# Substitutions in a nanobody against a SnoaL-like protein

The target was a SnoaL-like domain-containing protein from Streptosporangiales.

Target sequence: MKEHMMSREVAKEPRDLSRLFFERVNAGDVGGVVELFEPDAVSRFPDGTLAVGHDQLRAAFEELVASGVEFSAVDDRPSLVNGDLAMTSRHLPIGDVPVEVARRQADGSWRWVLDWANVLTS

Starting nanobody, numbered sequentially along the chain: QVQLQESGGGLVQPGGSLRLSCAASGSFVSSMVVGWYRQAPGKQREQVATISSGGGTIYADSVKGRFTISRDNAKNTVYLQMNSLKPEDTAVYYCNAVLYLLSIVSPSSWGQGTQVTVSS

Folding the sequences together gives this model.
Amino acid sequence: MKEHMMSREVAKEPRDLSRLFFERVNAGDVGGVVELFEPDAVSRFPDGTLAVGHDQLRAAFEELVASGVEFSAVDDRPSLVNGDLAMTSRHLPIGDVPVEVARRQADGSWRWVLDWANVLTS
Amino acid sequence: QVQLQESGGGLVQPGGSLRLSCAASGSFVSSMVVGWYRQAPGKQREQVATISSGGGTIYADSVKGRFTISRDNAKNTVYLQMNSLKPEDTAVYYCNAVLYLLSIVSPSSWGQGTQVTVSS
């Protein structure tokens, strides 16, 4: 069966990544979630486990979607941008400090390359 | 959706101890922030203790040194060990879970509560 390939919005600015992640996770669109990351991106989840590259990220986000967790808010913060790199951080109520790094792609869109759920603890 | 079930409440004399359990069902629970809250009659619900997925903890001043929050990710369970209980600890205790992930946050998931009564 020929499936019409969904045309997905790309992140035109670093802050679009947060909104697109929110929308795609809630829609159960794991493929679209994974596309927000570079193929070799590294994510350290809040429990300390690592996902390295698209295959591991896909497995983690399949588990997230299957859990049925539904997100209700986006905590969108301005990025610190230098050239093709953007870094975003926030301070969570429990005291954790997540950091994300995004990179500008050849087509001008942005993707995450590093995600560290809490840089204050390993 | 994450489902939470509290247990371990009851009637205890001042100075006694209880251990509350919050059993969570669902995936990704090990990455969630889990907390205990309590609500006494006529009072607003207040934070008692919270534990991050990495084990960091925050306690209300009124329970610090007496209560200990811990988690067992293999069992998807968070515990509240309550020692040196006082009449002012009397309340319904609620378990709460929230997931913070890449700039997005889940709504709070709440258990139904377990009654703790401290009286002679």

Every structure and binding effect described here was predicted by computation, not measured.

## CDR1 and the CDR3 tip

The first mutant carried Ser31Arg in CDR1, where the serine had rested against target Pro46 and hydrogen-bonded to the Asp47 backbone. Predicted affinity was severely compromised relative to the starting design, which remained the template, the best design so far. The arginine formed salt bridges with target Asp47 and Glu63, but binder Ser30 lost its hydrogen bond to Asp47. Accommodating so long a side chain may have cost more than the charge pairing returned.

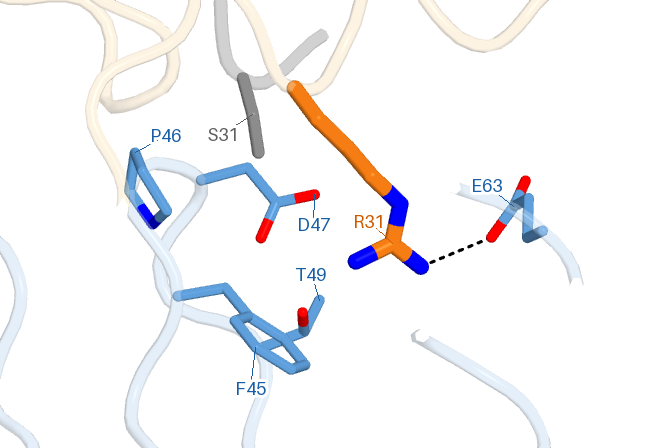
Ser31Arg, with the old side chain in gray, the new one in orange and target residues, including Pro46, Asp47 and Glu63, in blue. These views use one predicted model apiece and draw its polar contacts as dashes; some don't hold up in repeat predictions, and the text doesn't count them.

Ser31His replaced the same serine, together with Gly56Tyr at a CDR2 glycine that had only grazed target Ile94. The modelled interaction was essentially unaffected, and the template was kept. His31 preserved the serine's contacts and also reached target Phe45, while Tyr56 stayed marginal. Position 31 seemed to tolerate a larger residue that retained the original hold on this loop.

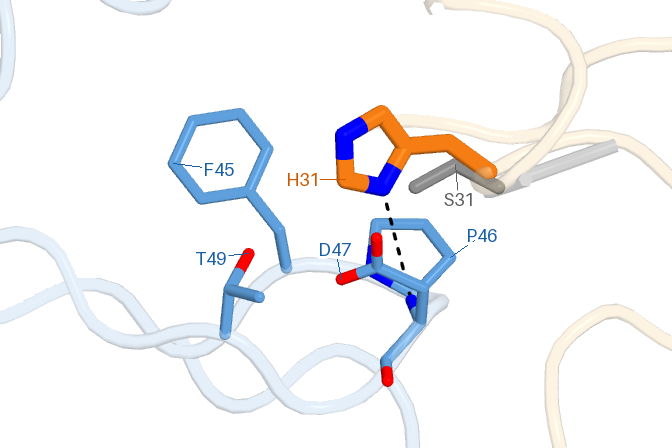
Ser31His beside target Phe45, Pro46 and Asp47.

Phe28Leu in CDR1 was paired with Ser103Asn in CDR3. The phenylalanine had lain against target Phe45, Glu63 and Leu64; the serine had hydrogen-bonded to target Ser18 and, backbone to backbone, to Asp75. This mutant was predicted to bind about as tightly as the template and was not adopted. Leu28 made no lasting contact, and Asn103 merely leaned on Ser18. The contacts did not explain why these losses cost so little.

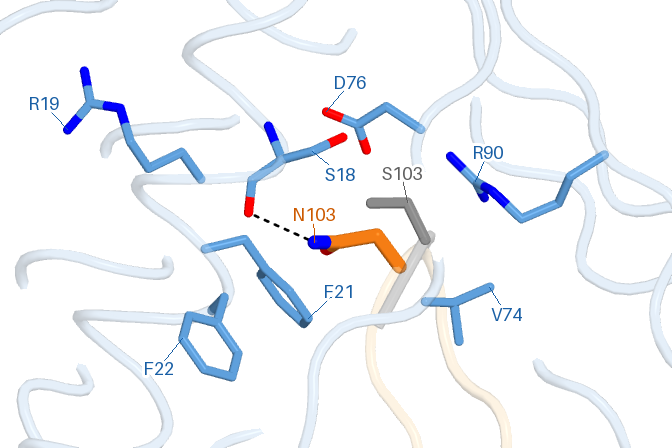
Ser103Asn among target residues including Ser18, Val74 and Arg90.

Ser30Lys replaced a CDR1 serine that had touched and hydrogen-bonded to target Asp47. Swapping in lysine left a weaker predicted binder, and the template stood. Despite its complementary charge, Lys30 only brushed Asp47. A flexible, solvated side chain probably offered little in exchange for the serine's close fit.

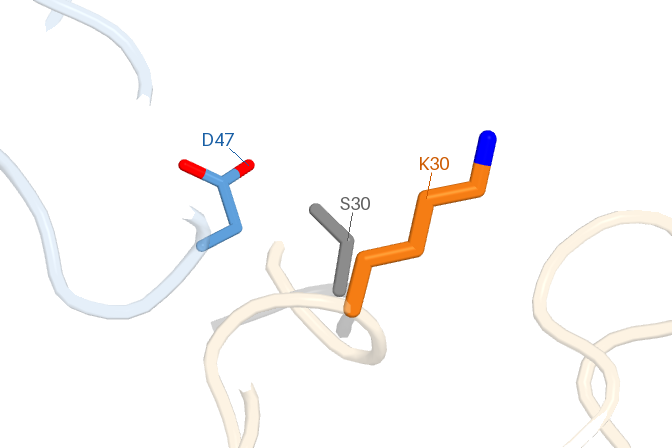
Ser30Lys next to target Asp47.

Met32Glu changed a CDR1 methionine that had made only glancing contact with target Val69. Computed affinity fell sharply, and the substitution was dropped. The mutant could not be placed reliably on the target, so contacts offered no explanation. Possibly the methionine supported the binder's loops in a way that a charged residue could not.

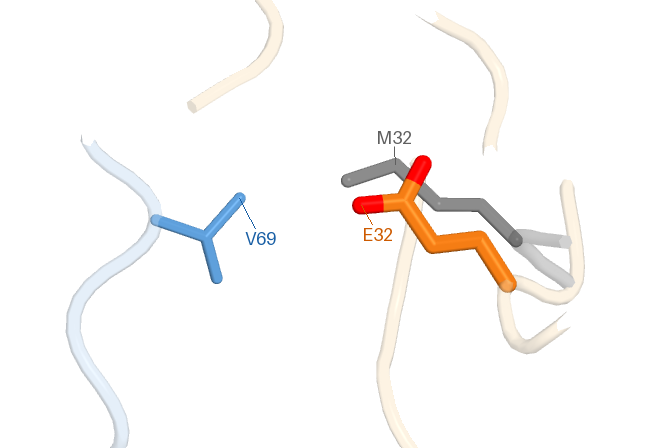
Met32Glu near target Val69, with the mutant laid onto the template's pose.

Tyr100Leu and Leu101Ile altered neighbours in CDR3. The tyrosine had covered target Leu92 and Pro93, and the leucine had sat among target Phe21, Phe45, Pro46 and Phe71. The predicted interaction hardly changed, so the template was retained. Leu100 kept only Leu92 and Ile101 only Phe45. Gains elsewhere may have compensated, including a hydrogen bond from binder Ser52 to target Asp96 and contact between binder Ile104 and target Val25.

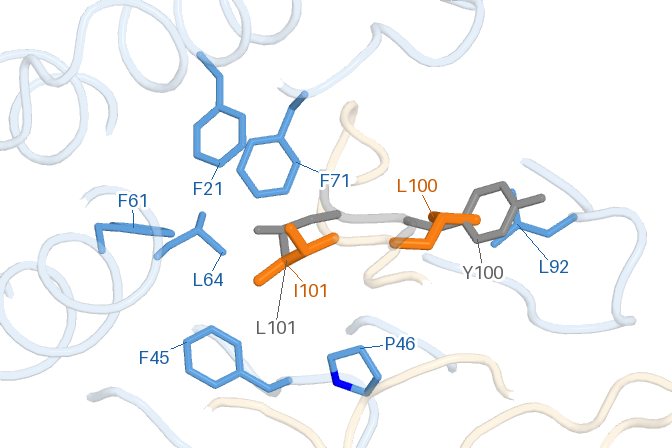
Tyr100Leu and Leu101Ile with target residues including Phe21, Phe45, Phe71 and Leu92.

## The rim of the site

Ser27Leu replaced a CDR1 serine lying against target helix residues Glu63 and Ser67. The mutant was expected to bind less tightly and was set aside. Leu27 touched only Ser67, binder Phe28 lost target Leu64, and binder Ser31 lost its hold on target Pro46 and Asp47. The added bulk probably displaced CDR1.

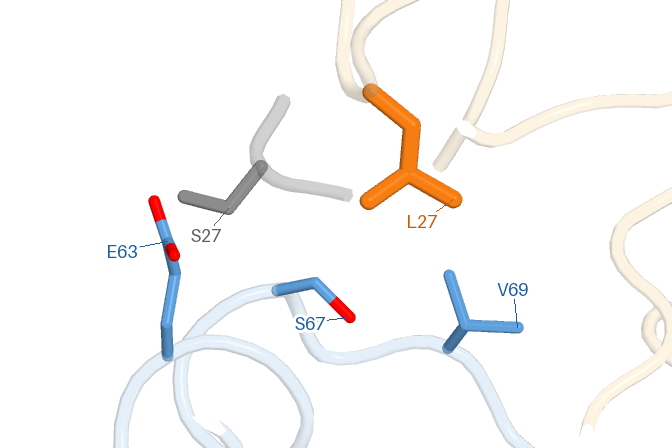
Ser27Leu beside target Glu63, Ser67 and Val69.

Pro107Tyr changed a CDR3 proline that had rested on target Phe71 and Ser72. The swap gave an about equally good binder in the prediction, leaving the template in place. Tyr107 scarcely reached Ser72, but binder Ser106 gained a hydrogen bond to the target Glu70 backbone, which may have offset the lost packing.

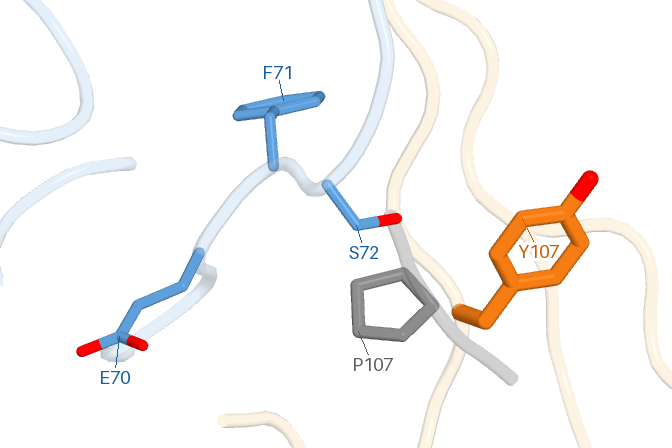
Pro107Tyr alongside target Glu70, Phe71 and Ser72.

Ser30His and Ser52Gly removed, respectively, the serine bonded to target Asp47 and a CDR2 serine touching target Ile94. Predicted affinity was essentially unaltered, and neither was carried forward. His30 lost the hydrogen bond but still lay against Asp47, while Gly52 only skimmed Ile94. Set beside the lysine mutant, this suggested that close contact at position 30 mattered more than the bond itself, although the second substitution blurred the comparison.

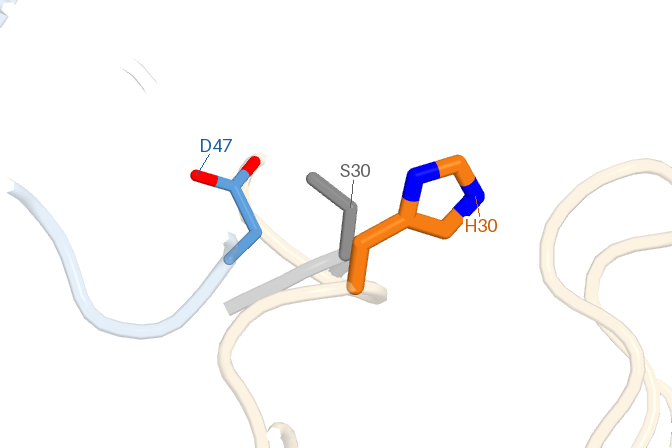
Ser30His next to target Asp47.

## The Ile94 loop and the aromatic pocket

Ser52Arg was combined with Tyr100Leu. Both original residues had contacted the same target loop, the serine at Ile94 and the tyrosine at Leu92 and Pro93. The modelled interaction suffered, and the template was kept. Arg52 formed a salt bridge with target Asp96 and bonded to the Ile94 backbone, while Leu100 touched Leu92, Ile94 and Asp96. However, binder Thr50 lost Ile94 and binder Leu101 lost target Phe71. Leu100 had been tolerated in another pairing, so crowding by the arginine was plausible but unproven.

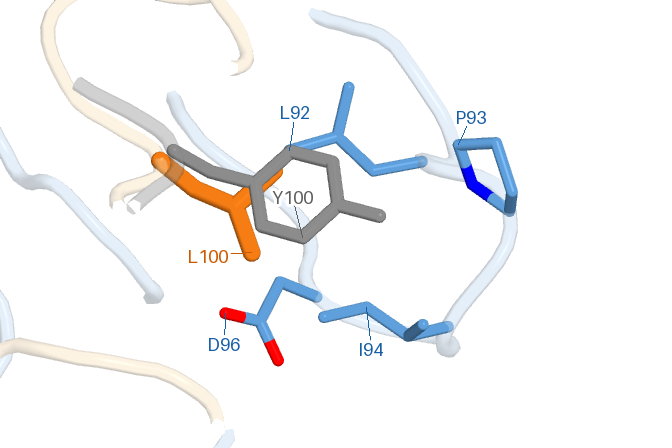
Tyr100Leu against target Leu92, Pro93, Ile94 and Asp96.

Ser27Thr and Tyr100Asp replaced the serine beside target Glu63 and Ser67 and the tyrosine over target Leu92 and Pro93. This mutant was predicted to bind far less tightly and was discarded. No dependable binding geometry emerged. A carboxylate facing nonpolar residues near target Asp96 was a likely liability, though the threonine could also have contributed.

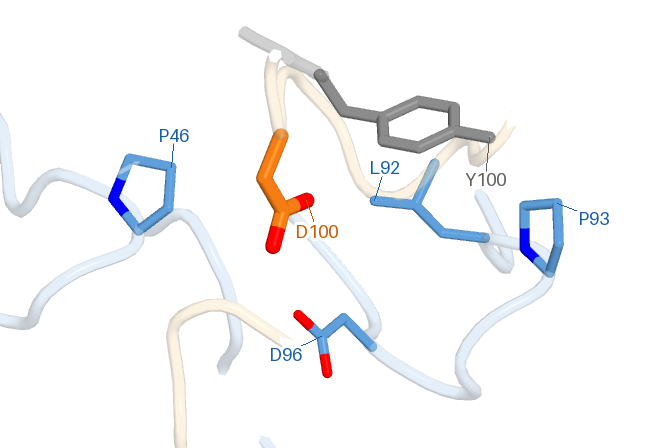
Tyr100Asp near target Leu92, Pro93 and Asp96, with the mutant laid onto the template's pose.

Ser52Gln came with Leu102Met. The serine had touched target Ile94, and the CDR3 leucine had reached into a pocket of target Phe21, Phe37, Glu100, Trp112 and Asp115. The pair left a much weaker predicted binder and was not kept. The complex was too uncertain for contacts to be read. Flexible methionine may have filled the pocket less well than branched leucine, but neither substitution was tested alone.

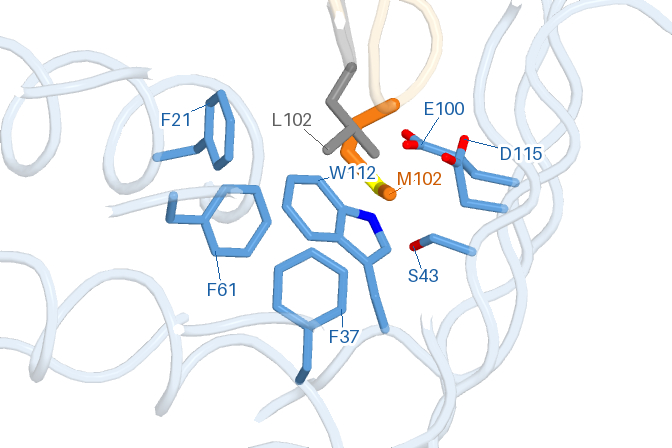
Leu102Met among target residues including Phe21, Phe37 and Trp112.

## Contacts at target Pro46 and Ser18

Ser53Ala removed the hydroxyl from a CDR2 serine that had touched target Pro46 and Asp47 and hydrogen-bonded to the Pro46 backbone. Predicted affinity improved, and this mutant became the template. Ala53 retained only the packing against Pro46, and binder Leu102 lost target Phe37, so the contacts did not account for the gain. Perhaps a methyl group suited the proline ring and was easier to strip of water than a hydroxyl.

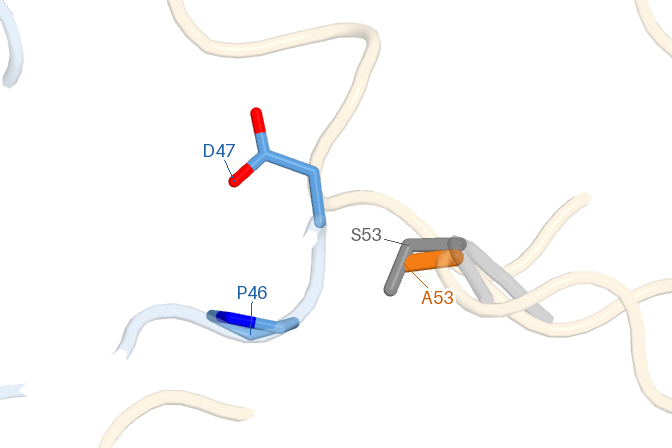
Ser53Ala beside target Pro46 and Asp47.

Ser103Gly, made on the Ala53 template, removed the CDR3 side chain that had bonded to target Ser18, at a residue whose backbone paired with target Asp75. The computed interaction benefited, and the substitution joined the template. Gly103 kept the Asp75 bond. Neighbouring Leu102 gained a backbone hydrogen bond to Ser18, recovered target Phe37 and reached Phe61. Glycine's small size and flexibility probably let the leucine settle further into the pocket.

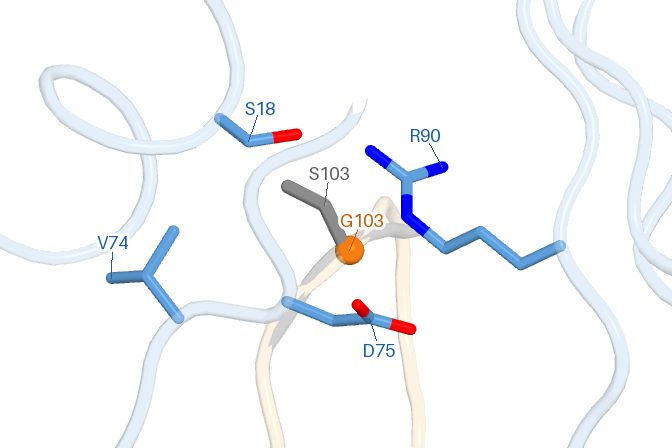
Ser103Gly with target Ser18, Val74, Asp75 and Arg90.

## The Glu63 helix and the outer loops

Phe28Tyr added a hydroxyl to the CDR1 ring lying against target Phe45, Glu63 and Leu64. The mutant was expected to bind about as tightly as the template, which was retained. Tyr28 kept Glu63 and Leu64 and hydrogen-bonded to the target Ala60 backbone but lost Phe45, apparently an even trade.

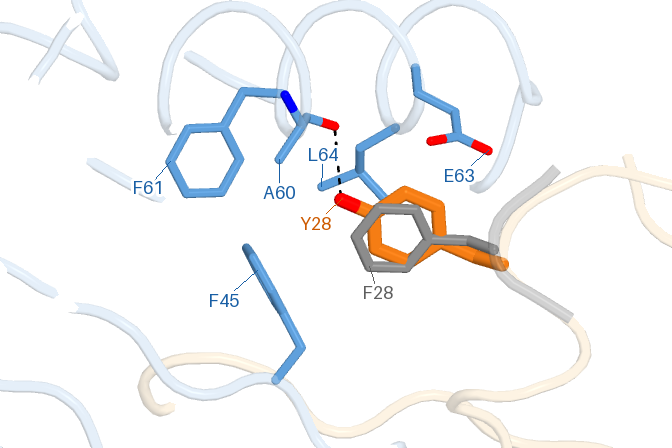
Phe28Tyr near target Phe45, Ala60, Glu63 and Leu64.

Gly56Arg in CDR2 was paired with Pro107Leu in CDR3. The glycine had made no persistent contact in this template, and the proline had rested on target Phe71 and Ser72. Swapping in both gave a stronger predicted binder, which became the template. Arg56 lay along target Ile94 and Gly95 and bonded to the Ile94 backbone. Leu107 touched target Glu70 and Ser72 and formed a backbone hydrogen bond with Glu70, plausibly through the amide hydrogen that proline lacks. Binder Leu101 lost target Pro46. Either substitution, or both, could have produced the gain.

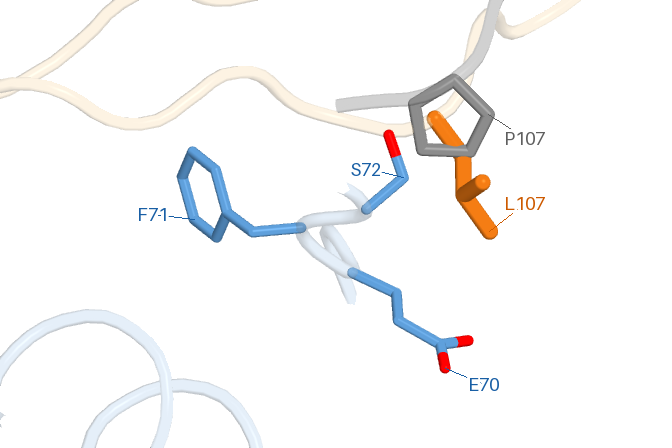
Pro107Leu alongside target Glu70, Phe71 and Ser72.

## The whole interface

The best design carried Ser53Ala, Gly56Arg, Ser103Gly and Pro107Leu. Its predicted binding was far better than that of the starting nanobody, and its interface was modelled with confidence.

Final sequence: QVQLQESGGGLVQPGGSLRLSCAASGSFVSSMVVGWYRQAPGKQREQVATISAGGRTIYADSVKGRFTISRDNAKNTVYLQMNSLKPEDTAVYYCNAVLYLLGIVSLSSWGQGTQVTVSS

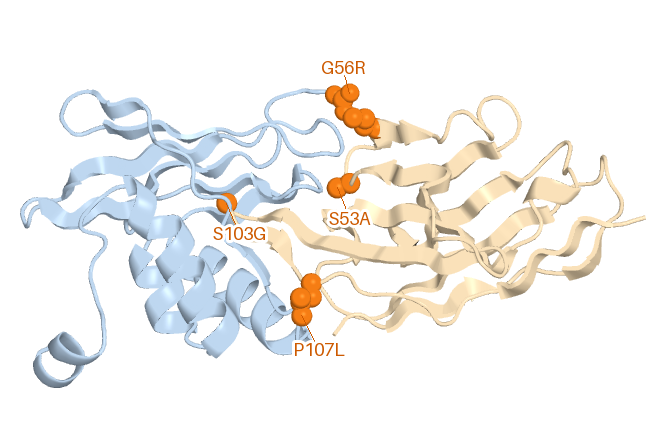
The final complex, with the target in pale blue, the binder in pale orange and side chains that differ from the start as orange spheres.

The predictions favored a largely hydrophobic CDR3: Tyr100 on target Leu92 and Pro93, Leu101 and Ile104 against target phenylalanines, and Leu102 among target Phe21, Phe37, Phe61 and Trp112. Glycine suited position 103, and backbone hydrogen bonds from binder residues 103, 105 and 107 fastened the loop along target Glu70 to Asp75.

Around this core, they favored compact binder residues: serine at 27 against the target helix, and serines at 30 and 31 with alanine at 53 against target Pro46 and Asp47. Position 28 accepted tyrosine as readily as phenylalanine. Binder Val33, Thr50, Ser52 and Ile58 surrounded target Ile94, and Arg56 and Leu107, introduced together, added bonds to the target backbone.

They disfavored leucine at 27, lysine at 30, arginine at 31 and glutamate at 32, as well as the pairs Thr27 with Asp100, Arg52 with Leu100, and Gln52 with Met102. Both mutants that gained salt bridges lost predicted affinity, so close packing and backbone hydrogen bonds appeared to suit this target better than pairing with its acidic side chains.